# Designing a minibinder against a bacterial RES domain-containing protein

Target sequence: MPVAWRITKKNHATNPFDGEGARLYGSRWSTPGTRVAFASESLSLATLEVVVHLLSSSPLASYVVFTVEFSEKLVQDHDPLPKNWRSFPAPPATQAMGDVWINSNSSVLLRVPSVIVVREYNFLINPMHHDFPKLIISGPMPLDVDARVFEARK

Starting binder sequence: SEERRRREERRLRALREMMALARRAFERGLKTRAARRRAEALLEYMIESLEEAENARSPELQEAMREMRRLIREIRRALGQ

The predicted pose of the binder on its target:
Amino acid sequence: MPVAWRITKKNHATNPFDGEGARLYGSRWSTPGTRVAFASESLSLATLEVVVHLLSSSPLASYVVFTVEFSEKLVQDHDPLPKNWRSFPAPPATQAMGDVWINSNSSVLLRVPSVIVVREYNFLINPMHHDFPKLIISGPMPLDVDARVFEARK
Amino acid sequence: SEERRRREERRLRALREMMALARRAFERGLKTRAARRRAEALLEYMIESLEEAENARSPELQEAMREMRRLIREIRRALGQ
Repeated sequence: MPVAWRITKKNHATNPFDGEGARLYGSRWSTPGTRVAFASESLSLATLEVVVHLLSSSPLASYVVFTVEFSEKLVQDHDPLPKNWRSFPAPPATQAMGDVWINSNSSVLLRVPSVIVVREYNFLINPMHHDFPKLIISGPMPLDVDARVFEARK
Repeated sequence: SEERRRREERRLRALREMMALARRAFERGLKTRAARRRAEALLEYMIESLEEAENARSPELQEAMREMRRLIREIRRALGQ
């Protein structure tokens, strides 16, 4: 079974897949108001996603890791990508694509490319989907990466 | 080709899902800034999707594209664009 990885802060570890951050602030792949959680296809990609999006100073020890095991049958591949999907800030069309996927309720997982490592993939997770209970979630676990990963940003 | 047909089938599904979301947004109304911003994001995605499908050969996809063009005009009008 494929495995995806999610890193979150310890103080948010109670409901790591409730999609509250995206609901409050939106994401690259959704507008505010929609619950979406995220995981990466590898721990190294998940680590890079955290490092590049954090404001400095959060220590390594403040993070925990979850794994999500799933059947490939639960994964939908993304719809045709909007132009400039890699731009910063996220183009409105990329946010709309995720909104359309959520509204369709067609799958619990959507595979999308990472803007950090464009040949690798992240997963959007719909916590409200009826297949969500079929995901096998494990954790929290310590984020055991070399501390230089977090310090290289200094 | 079979690859072209599969690609057009995925496109057709995407257009129909976009239109379903657009109709729901219209029914809820475009009164708040948040609702208008979401409608504008969806409109941009719909327009780009039509551009990507301009060489469509499937009659069903062509019909969906015509319907989407009508819906885009309605949303623009409601947004005052």

All structures and binding effects here are computer predictions, not measurements.

## Candidate 1

Q: Is predicted binding to the target diminished in the E17L variant?

A: Yes, greatly. On binder helix 1, E17 rests against target S104, near the similarly charged D79. Leucine removes that potential repulsion, yet no reliable complex emerges. A greasy side chain may suit these polar surroundings poorly. The starting design remains the incumbent.

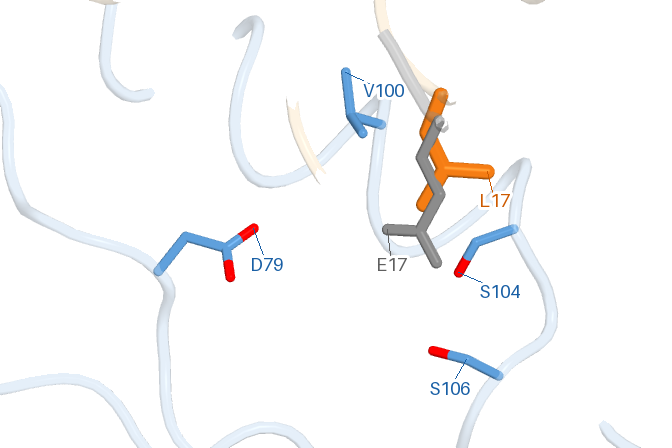
E17L is shown near target D79, V100, S104 and S106, with the old side chain gray, the new one orange and target residues blue. In every panel, a dashed line is a polar contact in that particular model; the text counts only contacts that most of the models share.

## Candidate 2

Q: After L21N, A41W and E48Q, is the binder predicted to attach better than before?

A: No, far less well, with no dependable placement. In the incumbent, L21 lies against target D99, V100 and N103, while on helix 2, A41 meets target P92 and E48 meets target P82 and K83. Lost hydrophobic contact, crowding or lost charge could each be responsible.

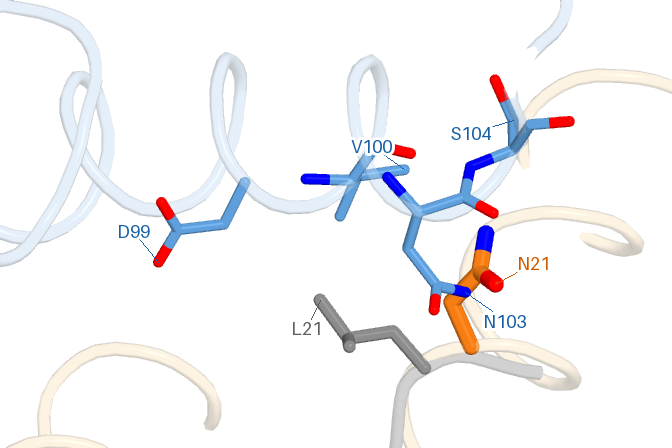
L21N is overlaid on the earlier pose beside target D99, V100, N103 and S104.

## Candidate 3

Q: Is A34Q likely to harm modelled binding?

A: No, it is likely beneficial. A34, on binder helix 2, has no lasting contact with the target. Glutamine is longer and hydrogen-bonds to the backbone of target P32, so reaching this loop plausibly explains the gain. This candidate becomes the incumbent.

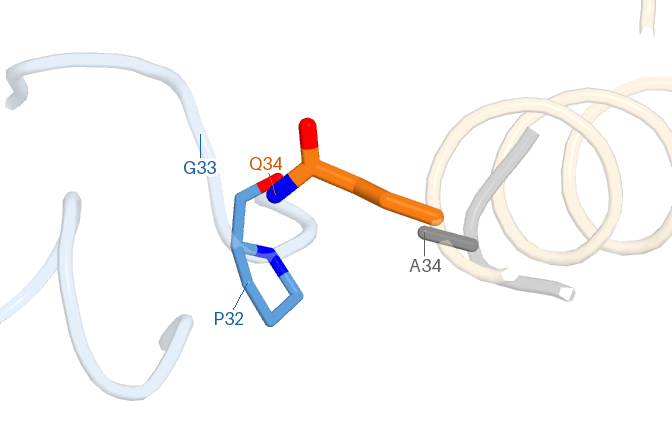
A34Q is shown beside target P32 and G33.

## Candidate 4

Q: What is the computed verdict on E44W?

A: Strongly detrimental. Binder E44 sits against P92 and A93 on a target helix, and with tryptophan the complex cannot be modelled reliably. The rigid rings may be too bulky here. E44 stays.

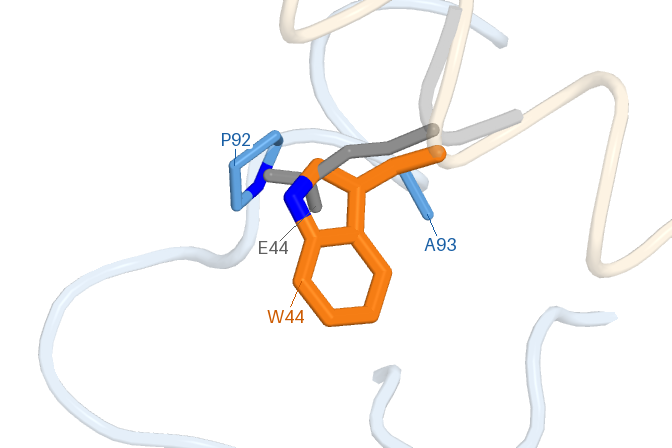
E44W is shown beside target P92 and A93.

## Candidate 5

Q: Is the R24Q, R38K, E40Q variant predicted to be a stronger binder than the incumbent, or a weaker one?

A: A much stronger one. Binder R38 hydrogen-bonds to target T34 and the P32 backbone. K38 keeps these bonds and adds a hydrogen bond to target T31, contact with G33 and a salt bridge with D99. Binder Q24 only grazes target N103, losing the arginine's hydrogen bond, and position 40 stays off the interface.

Lysine bridging the target's loop and helix is the likeliest explanation, though it is not tested alone. All three mutations carry forward.

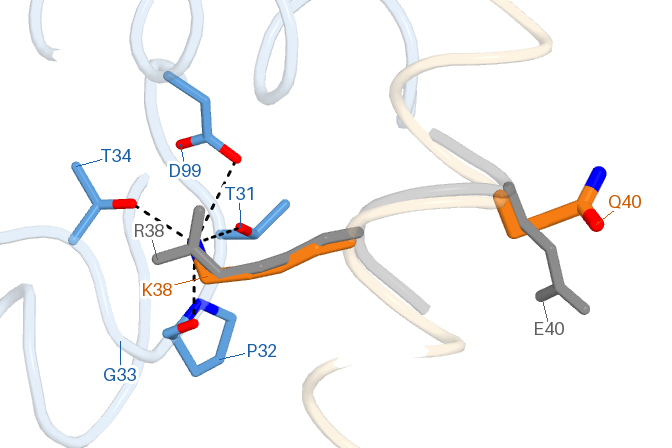
R38K and E40Q are shown with target T31, P32, G33, T34 and D99.

## Candidate 6

Q: What is the predicted binding outcome of E17Q, F26L and R37Q?

A: No meaningful shift. Binder Q17 still touches target S104 and sheds the like-charge pairing with D79, which hints that this repulsion costs little. Binder position 26 is off the interface, and Q37 loses only a faint contact with target P32. The incumbent stands.

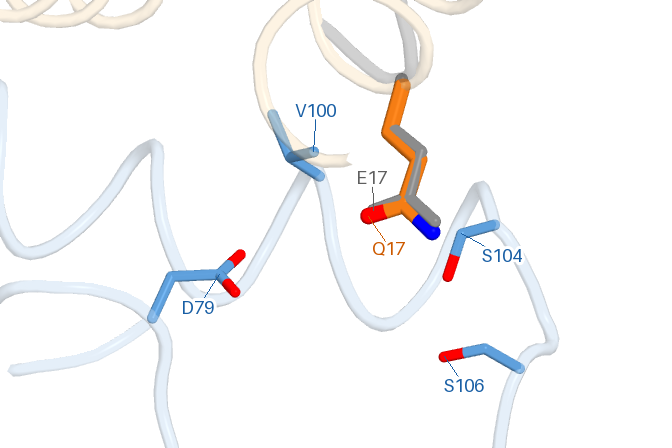
E17Q is shown near target D79, V100, S104 and S106.

## Candidate 7

Q: Is predicted binding diminished in the E17H, R37M, E51D variant?

A: Yes, severely. Binder H17 keeps the contact with target S104, M37 stops brushing target P32, and position 51 has no stable contact before or after. These small differences do not explain the drop. None of the mutations is kept.

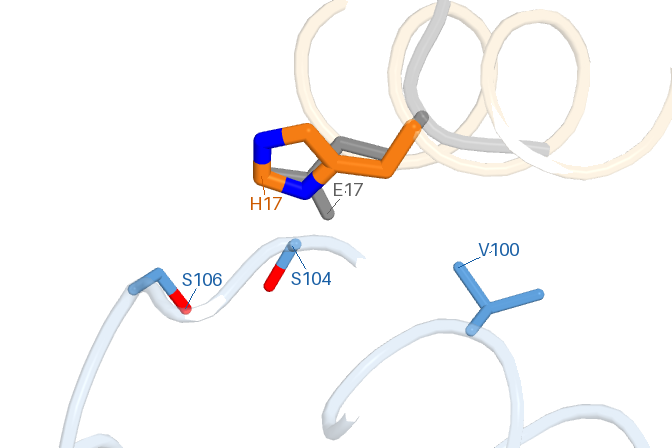
E17H is shown near target V100, S104 and S106.

## Candidate 8

Q: With R37I, K38I and E48Q, is the binder expected to attach better than before?

A: No, much less well, and its position becomes uncertain. Isoleucine cannot supply binder K38's hydrogen bonds to the target's T31–T34 loop or its salt bridge with D99. That is the likeliest cause, although the mutations beside target P32 and K83 may contribute.

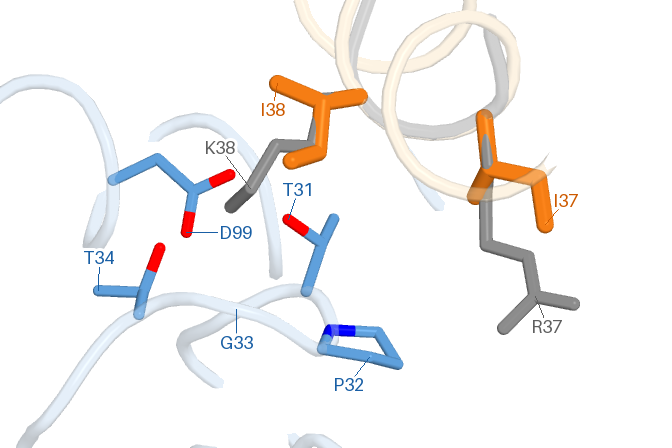
K38I and R37I are overlaid on the earlier pose near target T31, P32, G33, T34 and D99.

## Candidate 9

Q: Are E44A, Y45P and E48F likely to harm predicted binding?

A: Yes, very harmful, leaving no credible complex. Binder Y45 covers a hydrophobic patch formed by target P82, A93, A96, M97 and V100. Proline removes the ring and probably distorts helix 2. The flanking glutamates, which meet target P92, P82 and K83, go too, so the blame cannot be divided.

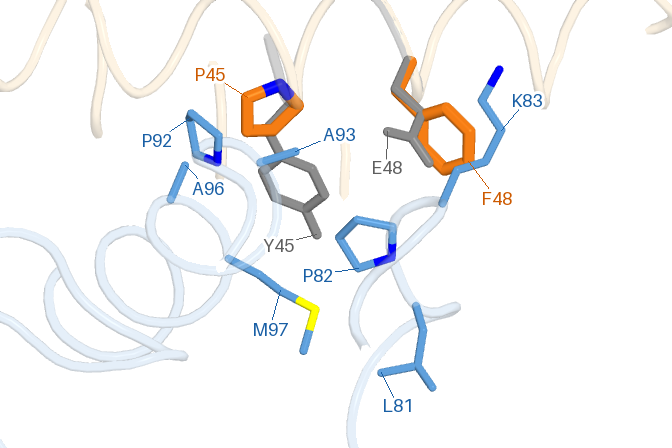
Y45P and E48F are overlaid on the earlier pose near target L81, P82, K83, P92, A93, A96 and M97.

## Candidate 10

Q: What is the modelled verdict on Q24N, Y45R and E51S?

A: Heavily detrimental, with no settled binding mode. Binder Q24 and E51 make little or no contact in the incumbent, so suspicion falls on Y45R. Arginine would bring a charge to the nonpolar target patch that tyrosine covers.

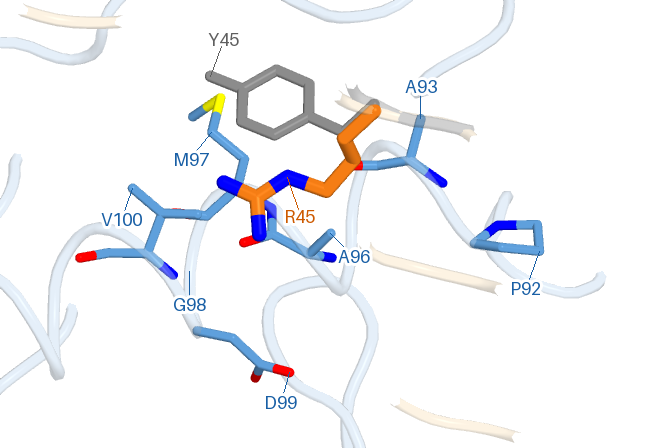
Y45R is overlaid on the earlier pose near target P92, A93, A96, M97, G98, D99 and V100.

## Candidate 11

Q: Which better describes the Q24N, K38R, E44S variant in the prediction: stronger than the incumbent, or weaker?

A: Far weaker, and not reliably placed. Arginine keeps binder K38's charge, but its broad tip may fit less well between the target's T31–T34 loop and D99. Shortening binder residues 24 and 44 could also cost contact with target N103 and P92.

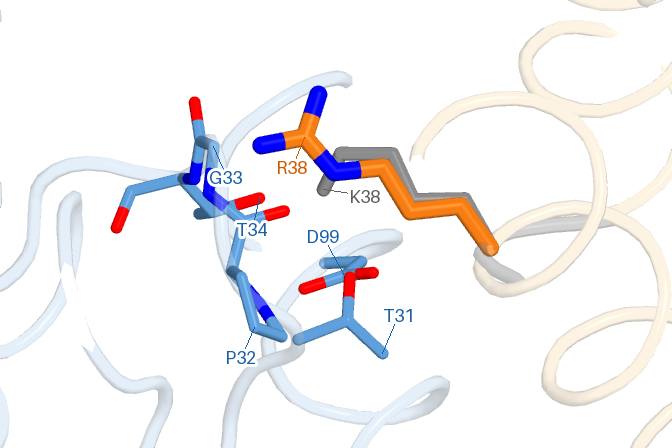
K38R is overlaid on the earlier pose beside target T31, P32, G33, T34 and D99.

## Candidate 12

Q: What is the computed binding outcome of Q34N, A41F and E48Y?

A: A large reduction, with no trustworthy arrangement. Binder Q34 now leans on target P32, which asparagine may not reach. Aromatic rings could also crowd the places where binder A41 meets target P92 and E48 meets target P82 and K83. No single cause is isolated.

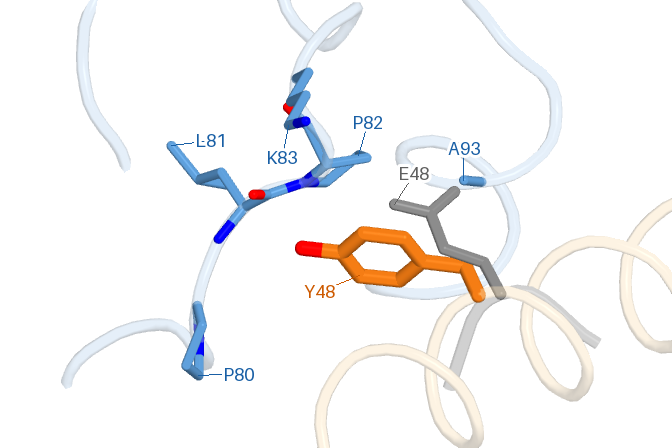
E48Y is shown near target P80, L81, P82, K83 and A93.

## Candidate 13

Q: Is modelled binding diminished in the E17F, L21M, Y45E variant?

A: Yes, sharply, and no convincing complex forms. Glutamate in place of binder Y45 would put a charge on the hydrophobic patch, much as arginine would. The mutations at binder E17, beside target S104, and L21, beside target V100, may add to the loss.

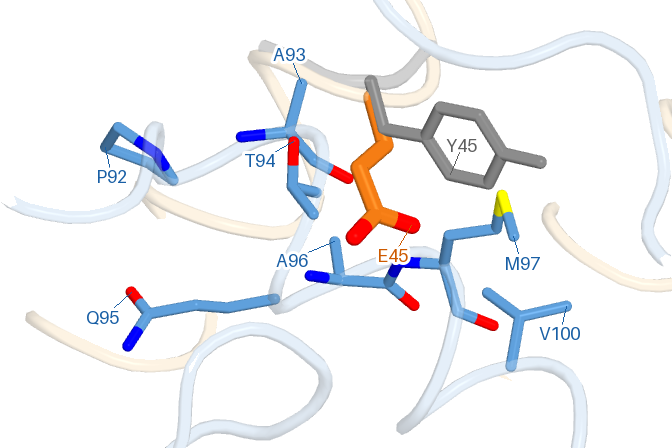
Y45E is overlaid on the earlier pose near target P92, A93, T94, Q95, A96, M97 and V100.

## Candidate 14

Q: After R11Y, is the binder predicted to attach better than before?

A: No, far less well. R11, on binder helix 1, has no persistent target contact. Y11 touches target P80, and binder E52 gains a salt bridge with target K83. These added contacts do not explain the decline, and R11 stays.

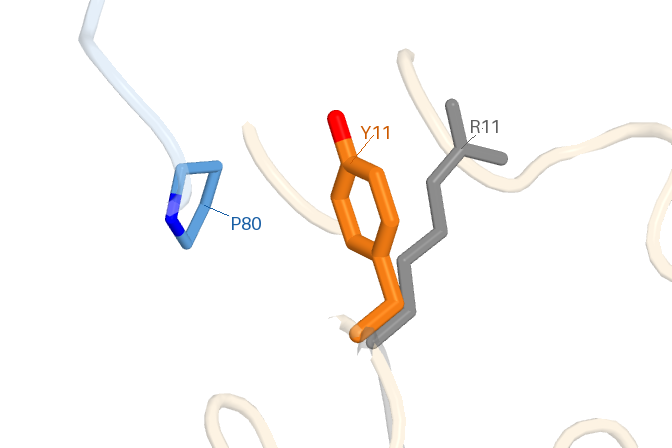
R11Y is shown beside target P80.

## Candidate 15

Q: Are A14L, A25I and I47E likely to harm computed binding?

A: No, they are likely beneficial. Binder L14 rests on target D79, as alanine does, while positions 25 and 47 stay off the interface. Binder Q24 gains a hydrogen bond to target N103. Helix 1 may seat more snugly, but no one mutation can take the credit. All three enter the incumbent.

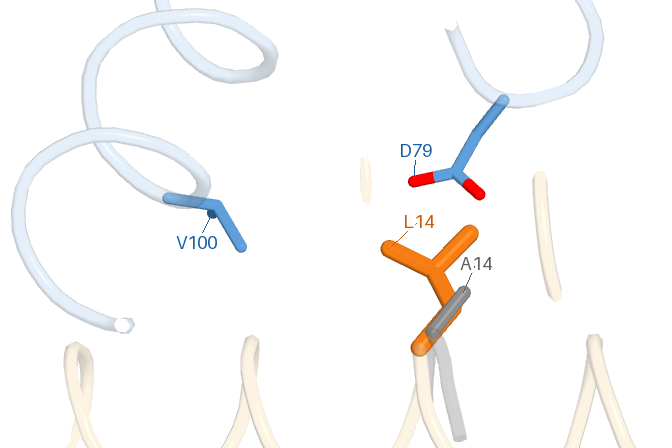
A14L is shown near target D79 and V100.

## Candidate 16

Q: What is the predicted verdict on A20Y, Y45V and E51D?

A: Very detrimental, with the placement left in doubt. Valine is hydrophobic but probably too short to cover binder Y45's patch, and it favors helices less. Binder E51 forms a salt bridge with target K83 in this incumbent, which aspartate may miss. Tyrosine also adds bulk where binder A20 skims target N103.

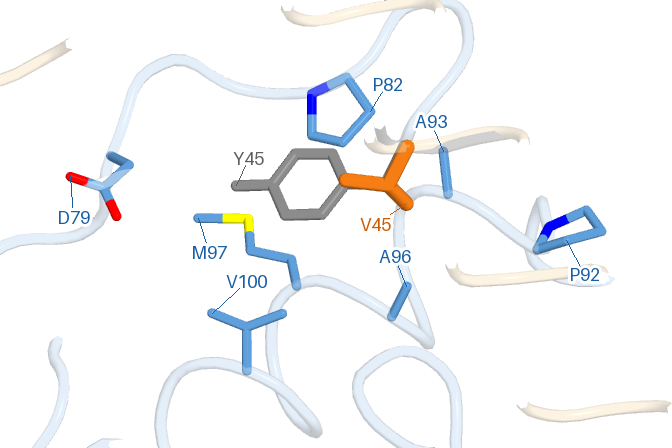
Y45V is overlaid on the earlier pose near target D79, P82, P92, A93, A96, M97 and V100.

## Candidate 17

Q: Is the Q24R, Q34R, E47I variant expected to be a stronger binder than the incumbent, or a weaker one?

A: Neither; it is predicted to bind about equally. Binder R24 hydrogen-bonds to target N103, as glutamine does, and also lies against it. Binder R34 keeps the contact with target P32 and adds G33, but approaches the target's positive R23, so gain and cost may cancel. Binder position 47 stays clear of the target. The incumbent remains.

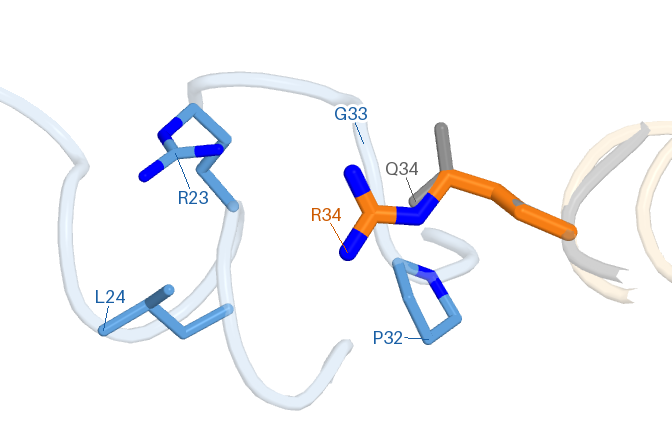
Q34R is shown near target R23, L24, P32 and G33.

## Candidate 18

Q: What is the modelled binding outcome of R13P, K38R and E48H?

A: A reduction. Binder P13 loses arginine's salt bridge with target D79 and may bend helix 1. Binder R38 still bonds to target T31, T34 and D99 but loses P32 and G33. Binder H48 keeps target P82, trading K83 for a hydrogen bond to the P80 backbone.

Elsewhere, binder Q24 loses its bond to target N103 and Y45 loses target P82, while binder E44 gains target A93 and E17 moves away from target D79. The scattered losses probably outweigh the gains.

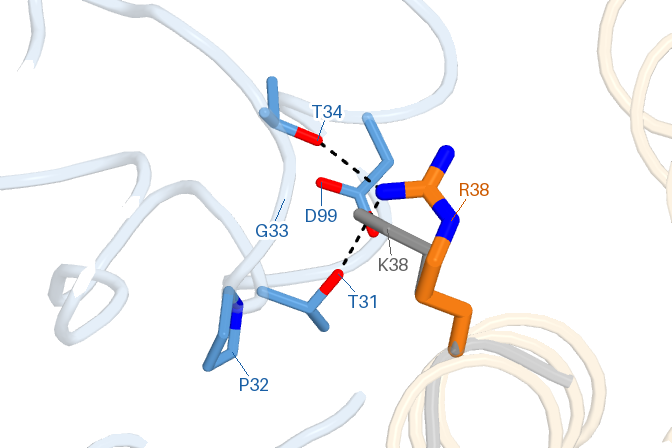
K38R is shown beside target T31, P32, G33, T34 and D99.

## The best design and what the target wants

Candidate 15 is the best design, with a confidently modelled interface and predicted binding far better than at the start. It carries A14L, R24Q, A25I, A34Q, R38K, E40Q and I47E.

Final binder sequence: SEERRRREERRLRLLREMMALARQIFERGLKTRQARRKAQALLEYMEESLEEAENARSPELQEAMREMRRLIREIRRALGQ

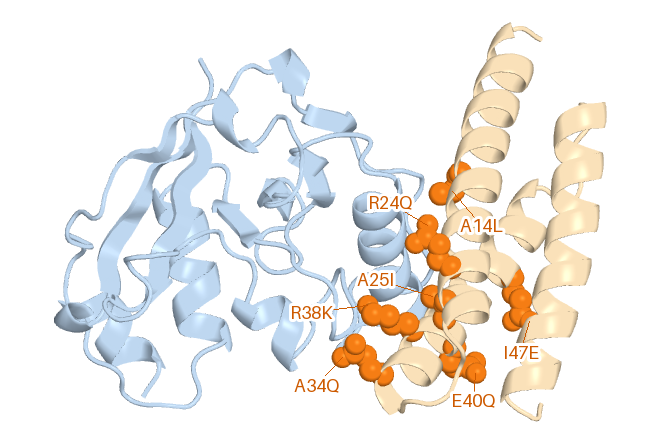
The final complex is shown with the target pale blue, the binder pale orange and side chains that differ from the start as orange spheres.

The predictions favor a hydrophobic center, with binder Y45 covering target P82, A93, A96, M97 and V100, and binder M18 and L21 meeting target V100. Every candidate replacing Y45 or L21 fares much worse, though always with other mutations present.

Around that center, they favor lysine at binder position 38, linking the target's T31–T34 loop to D99. They also favor long polar side chains, glutamine or arginine, at binder positions 34 and 24, facing target P32 and N103. Binder E48 and E51 meet target K83, binder R13 and L14 meet target D79, and binder R37 hydrogen-bonds to target Q95.

The predictions disfavor large rings at binder positions 41 and 44 beside target P92, prolines within the helices, and tyrosine at binder position 11. At binder position 17, they favor glutamate or glutamine over leucine, despite the target's acidic D79 nearby.